The binder covers a largely helical patch on a 5'(3')-deoxyribonucleotidase from Bacteroidota. Nonpolar side chains lie among polar and charged ones on this surface, and loops bearing histidines adjoin the helices. Every structure and effect described here is a prediction, and none rests on measurement.

Target sequence: MARIIIDMDEVMADIVPHMIEYYQQATGEKVDIEQLAGKHVHEAVSQPELIRQILLTPGFFRTAPLIKDSVTTIQALNNVHEVYIVSAAMEFPQSLIEKYEWLEEHFPFISWQQITLCGSKQLVSGDYMIDDHLKNLDYFNGEKLLFTSPHNVFIEKHTRINNWQEIANLLLPPVSNPFHAKFTQQAAV

Starting minibinder, 66 residues: MKKTDEEIEREAAEMLAKLQAIIAGKGLSPEEREKALELARTLAQNLAMYLRRKREGLVSDFDFDY

The two are predicted to dock like this:
Amino acid sequence: MARIIIDMDEVMADIVPHMIEYYQQATGEKVDIEQLAGKHVHEAVSQPELIRQILLTPGFFRTAPLIKDSVTTIQALNNVHEVYIVSAAMEFPQSLIEKYEWLEEHFPFISWQQITLCGSKQLVSGDYMIDDHLKNLDYFNGEKLLFTSPHNVFIEKHTRINNWQEIANLLLPPVSNPFHAKFTQQAAV
Amino acid sequence: MKKTDEEIEREAAEMLAKLQAIIAGKGLSPEEREKALELARTLAQNLAMYLRRKREGLVSDFDFDY
């Protein structure tokens, strides 16, 4: 039993392609996600000022697609660990209700008591943090799991995790791991 | 010098006009055009709101990371 702190944006919600869709719709400029290596979207586009305005758009966070395997894995984690969702959402105050409703839709097994919407994550403590930003991981008191996103691909700090299957293999016993059957489920008896 | 209300509204109007011109040049269906124009108006309104809040010191420039 461990306390696991999970970021929303770029960890549970697939923000980068969602933002690219909004940007391309507004500007006609094609944005190749593969050209974002080491960059945020606003660092790779010709009209970076539109990125903040996209983030302020009603419905943007509410309709964000899921990161692959996030729902399945977080459900399994929640059965055997103390799971908390922590998002530094106060920069965009209108996102607060949207992020709550998004979690209610996609992660109905997460209670409201497990959700923290804040300005800074410095008050958060636990055994593991899964986050895509160094500013959150660098000062965390436990194990620091850097979840891969385009902007952080060249960062060599902390333990890199590329997907939810790797988290499941790290933090779930075999009987609770939804991906274990792929390898040796019958042999593991 | 901080931006005036008139300067803020002009910047928002310029963004809207630029986006409207882009939309007009696309071969969009009527439904697609309506959605794109709605988004364009929203983005311009968001810029004006952001610039006012920035002028008042209510938002920061350096937390672009989400």

The binder presents two helices and a C-terminal tail. Its first helix meets target Thr27, Gln47 and Leu50, while its second runs from target Tyr22 across the stretch from Arg52 to Thr57. The tail reaches target Met19, His42 and His133. Each trial makes substitutions in the incumbent, the best design so far, which at the outset is the starting design.

Our model suggests that A44V/D61I severely hinders recognition of the target. Binder Ala44 has no steady target contact, and Asp61 only grazes target Arg52, so lost contacts do not explain why the variant cannot be placed reliably. The β-branched replacements may disturb the binder's own conformation.

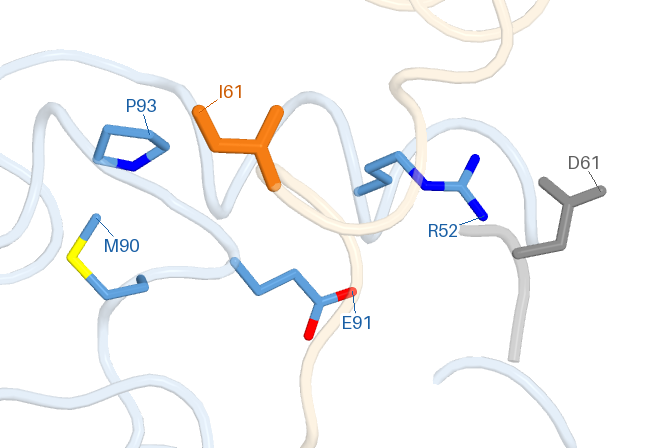
D61I is overlaid on the earlier pose, with the old side chain gray, the new one orange, and target Arg52, Met90, Glu91 and Pro93 blue. Throughout, dashed lines are the polar contacts of just the one model drawn; some don't hold up in repeat predictions, and the text doesn't count them.

Applied to this binder, L39Y/F64A is predicted to be highly detrimental to binding. Binder Leu39 rests against target Tyr22, Gln25 and Ala26, and binder Phe64 against target His42, Ile51 and Arg52. Tyrosine may crowd the first site while alanine leaves the second underfilled. Either could account for the lack of a well-defined complex.

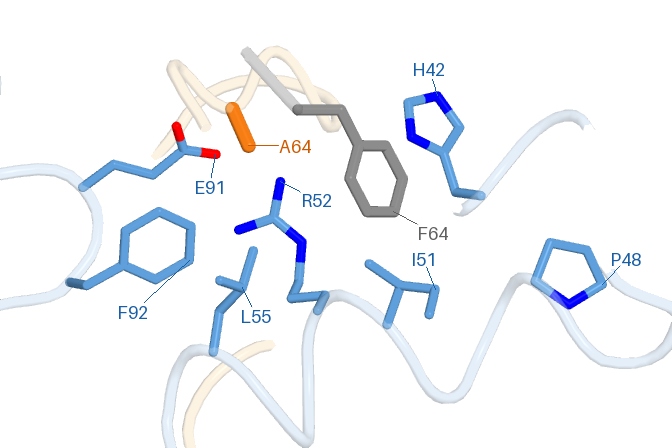
F64A is shown among target His42, Ile51, Arg52 and Leu55.

Predicted binding by the D63E/Y66F variant resembles that of the incumbent, which stays. Glutamate preserves the salt bridge to target Lys135. Phenylalanine keeps tyrosine's packing against target Ile15, Met19 and Leu55 and adds Asp9, while its backbone hydrogen bonding moves from target His133 to His40 and Val41. The tyrosine hydroxyl appears dispensable here.

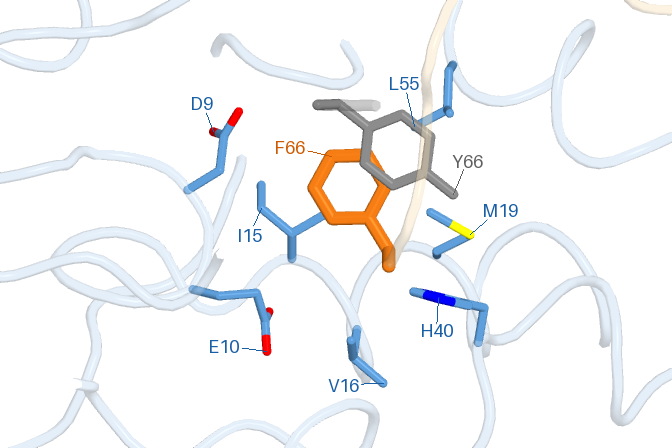
Y66F is shown near target Asp9, Ile15, Met19, His40 and Leu55, with the old binder overlaid on the new pose.

The model suggests that K18R/T42V has little effect on recognition, and the pair is not retained. Binder Arg18 keeps lysine's hydrogen bond to target Gln47 and adds a salt bridge to Glu49. Valine, close to threonine in shape, still touches target Thr57. An added ion pair need not bring a net gain, since pairing charges costs some of their hydration.

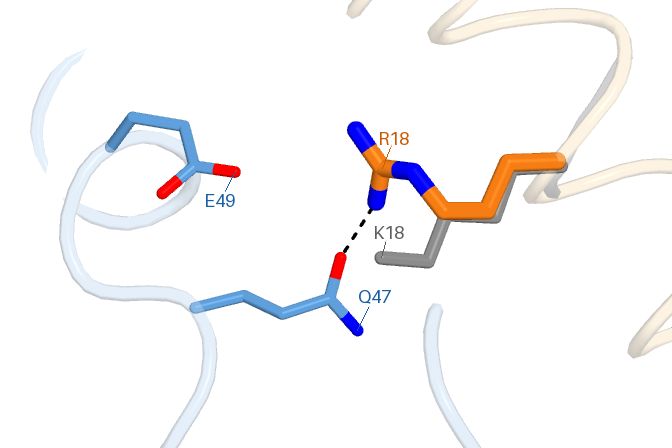
K18R is shown beside target Gln47 and Glu49.

T42F/L47Y/M49D is predicted to be detrimental to binding. The original side chains lie against target Thr57, Gln53 and Leu56, respectively, and the variant has no dependable bound arrangement. The rings may be too bulky, and aspartate is a poor partner for leucine, but the trial cannot separate these effects.

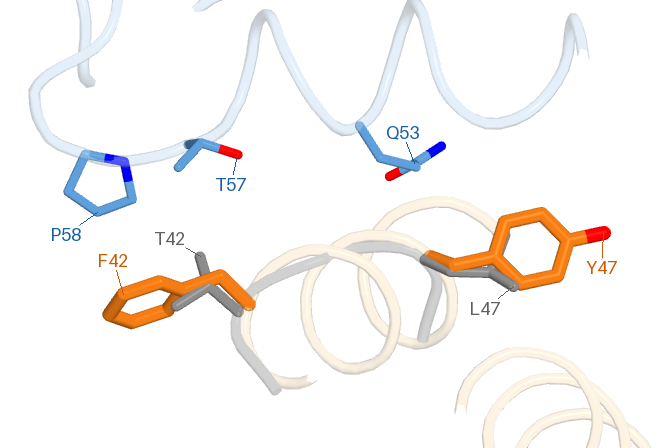
L47Y and T42F are shown with target Gln53, Thr57 and Pro58.

Modelled binding by the N46I/D63V/F64L variant trails far behind that of the incumbent. Binder Asn46 forms hydrogen bonds to target Thr57 and the backbone of Gln53, and binder Asp63 pairs with target Lys135. Nonpolar side chains can do neither job, and leucine also reduces the bulk at binder position 64. With no reliable structure for the variant, the share of each is uncertain.

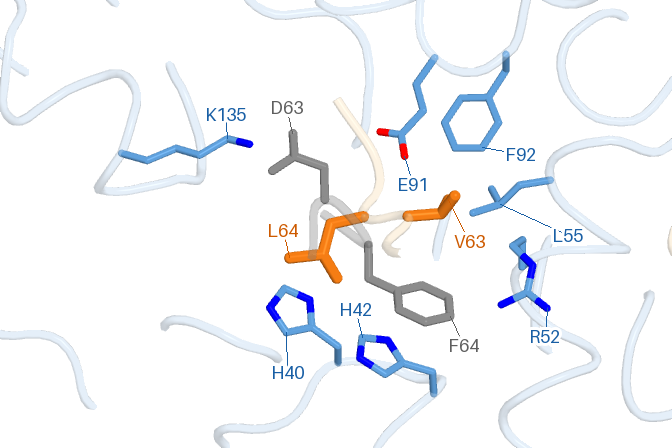
F64L and D63V are shown with target His40, His42, Arg52 and Lys135.

Our model suggests that M15F/K26R/F64L leaves recognition about the same, so the starting design remains. Binder Phe15 takes over methionine's contact with target Leu50. Arginine, unlike the loosely touching lysine, lies along target Thr27 and Gly28 and hydrogen-bonds to the backbone of Gln25. Binder Leu64 keeps target His42 and Arg52 but loses Ile51, while the tail gains contacts with target Lys135 and His42. This tolerance of leucine points to N46I or D63V as the likelier liability in the preceding trial.

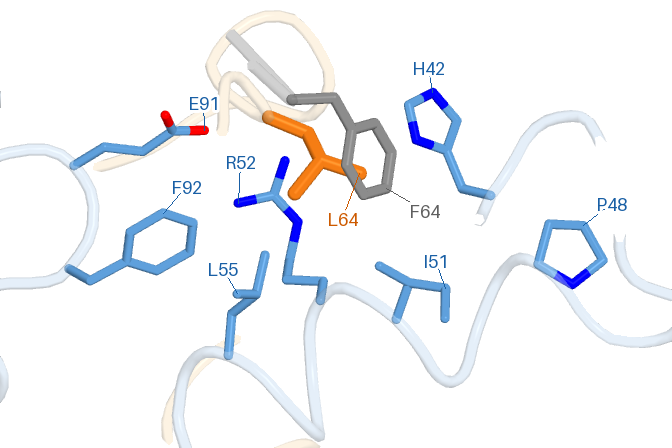
F64L is shown among target His42, Ile51, Arg52 and Phe92.

In this binder, K26N/K35Q/N46Q is expected to impair binding. The variant has no clear placement on the target. The two lysines only brush target Gly28 and Gln25, so suspicion falls on the loss of binder Asn46. Glutamine retains the amide, but its extra methylene may put that group out of register with its partners.

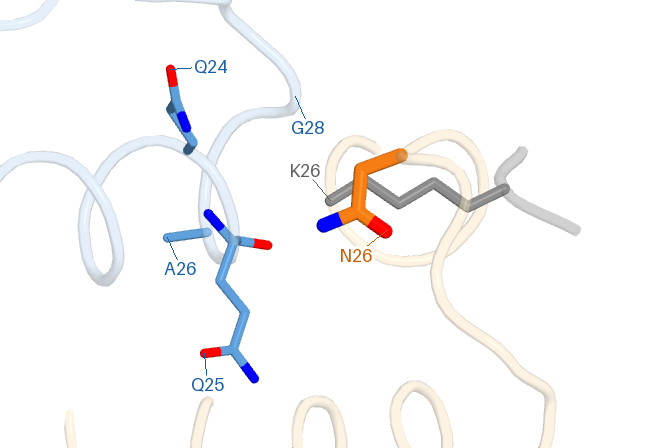
K26N is overlaid on the earlier pose beside target Gln24, Gln25, Ala26 and Gly28.

Computed binding by the K18R/I22N variant surpasses that of the incumbent, and both substitutions are carried forward. Binder Arg18 again engages target Gln47 and Glu49. Asparagine exchanges isoleucine's packing against target Thr27 for glancing contact with Thr27 and Gln47. The salt bridge is a plausible contributor, but it brought no net gain alongside T42V, so the contacts do not fully explain the result.

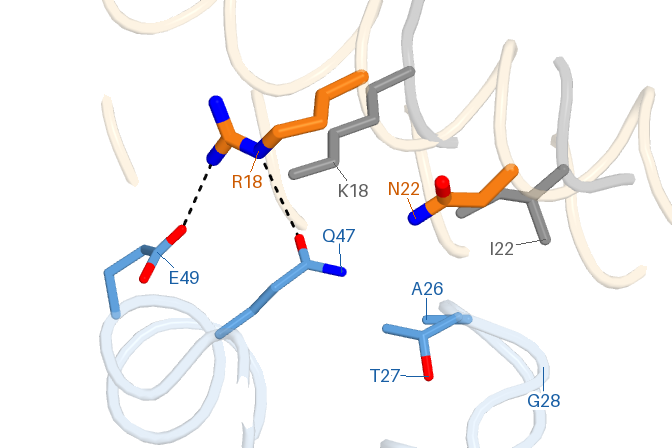
K18R and I22N are shown with target Thr27, Gln47 and Glu49.

The model indicates that M15F/K26R/L39A greatly hinders recognition. No convincing complex emerges. The first two substitutions, facing target Leu50 and Gly28, were tolerated earlier, which implicates L39A. A methyl group probably cannot cover the surface of target Tyr22, Gln25 and Ala26 as leucine does.

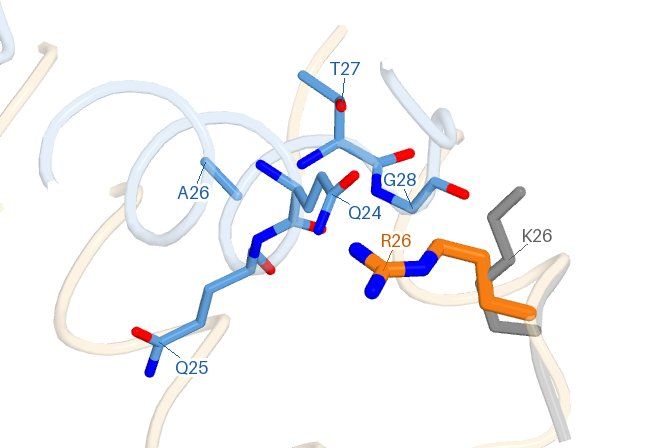
K26R is overlaid on the earlier pose beside target Gln25, Thr27 and Gly28.

Applied to the incumbent, Y50W/F64L is predicted to be beneficial for binding, and both are kept. Binder Tyr50 lies against target Arg52, whereas the broader indole of tryptophan spans Arg52 and Leu56. Binder Leu64 again gives up target Ile51, and the tail loses backbone hydrogen bonds to target Glu91 and His133. Tryptophan's added nonpolar coverage is the likelier source of the gain, although it is not tested alone.

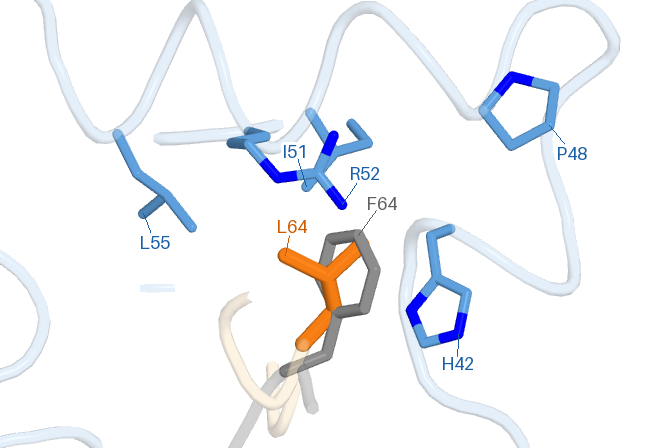
F64L is shown with target His42, Pro48, Ile51, Arg52 and Leu55.

Predicted binding by the L19Q/W50A variant falls far below that of the new incumbent. Alanine removes the ring that covers target Arg52 and Leu56, and glutamine puts a polar amide where binder Leu19 meets target Leu50. Both plausibly erode hydrophobic packing, and the model finds no settled binding mode.

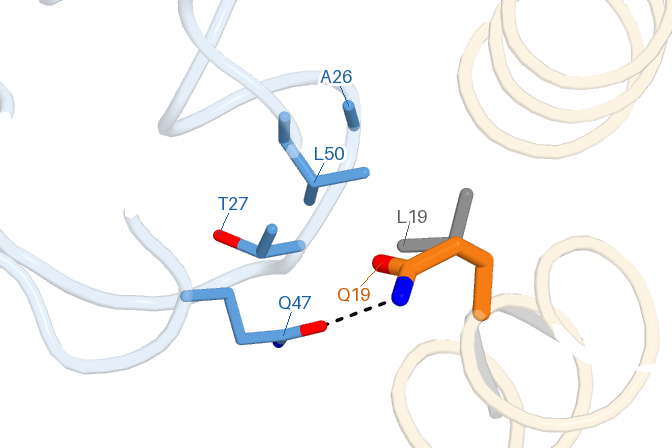
L19Q is shown near target Ala26, Thr27, Gln47 and Leu50.

Our model suggests that L39T/W50Y strongly hinders recognition. The bound geometry becomes uncertain. Restoring tyrosine may forfeit the ring's contact with target Leu56, but earlier designs accommodated it. The larger cost probably comes from threonine, which is shorter and more polar than the leucine facing target Tyr22.

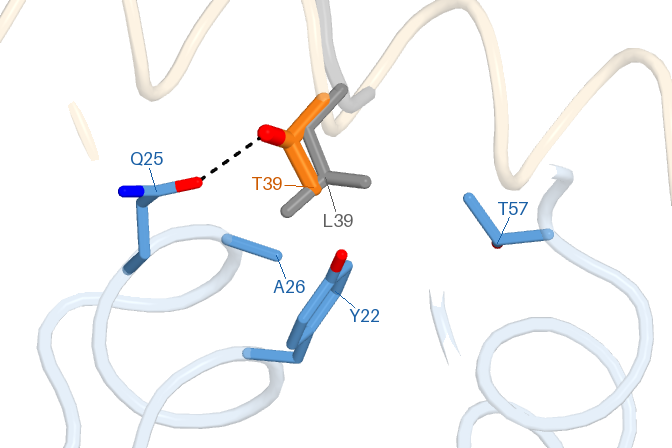
L39T is shown with target Tyr22, Gln25, Ala26 and Thr57.

L43K/L47F/L64G is predicted to be very damaging to binding. Lysine brings a charge to the site against target Gln53 and Ile54, and phenylalanine adds bulk beside Gln53. Glycine removes the side chain touching target His42 and Arg52 and may loosen the tail. The variant yields no trustworthy structure to distinguish these causes.

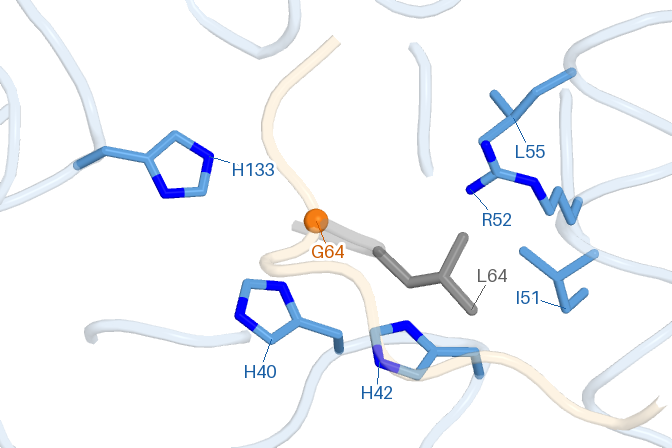
L64G is shown among target His42, Ile51, Arg52 and Leu55.

Modelled binding by the N22L/K26M/F62L variant exceeds that of the incumbent, which it replaces. Binder Leu22 offers a nonpolar surface to target Thr27, which asparagine also contacts in the preceding incumbent. Methionine extends lysine's contact with target Gly28 to Thr27, while F62L gives up packing against target Glu91 and Phe92. Elsewhere, binder Met49 regains target Leu56, and binder Tyr66 gains target His40 and a hydrogen bond to the Val41 backbone. Better packing around target Thr27 or a resettled tail could explain the improvement.

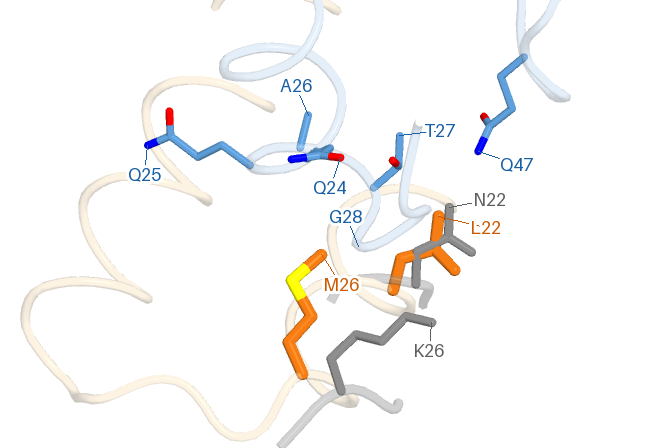
K26M and N22L are shown with target Gln25, Thr27, Gly28 and Gln47.

The best design of the series carries K18R/I22L/K26M/Y50W/F62L/F64L and ranks far above the start in predicted binding, with a confidently modelled interface.

Final sequence: MKKTDEEIEREAAEMLARLQALIAGMGLSPEEREKALELARTLAQNLAMWLRRKREGLVSDLDLDY

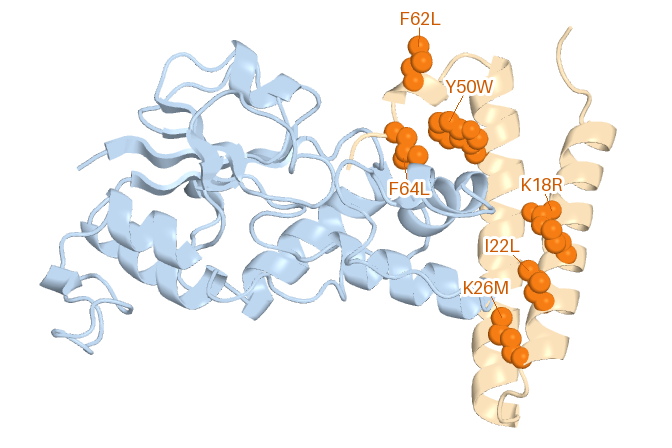
The final complex is shown with the target pale blue, the binder pale orange, and side chains that differ from the start as orange spheres.

The predictions favor a binder whose second helix carries closely fitted side chains: Leu39 against target Tyr22, Gln25 and Ala26, leucines at binder positions 43 and 47 along target Gln53, and tryptophan at 50 across target Arg52 and Leu56. Among them, binder Asn46 supplies a short amide for target Thr57 and the Gln53 backbone. On the first helix, the preferred design places nonpolar residues at 15 and 19 against target Leu50 and at 22 and 26 against target Thr27, with arginine at 18 reaching target Gln47 and Glu49. The tail accommodates an acidic residue at 63, leucine or phenylalanine at 64, and an aromatic ring at 66 near target Met19 and Leu55.

Because the substitutions come in groups, these individual preferences remain inferences. The predictions argue against replacing binder Leu39 or Asn46, stripping the side chain at 50 or 64, enlarging 47, or placing polar or charged groups at 19, 43 or 49.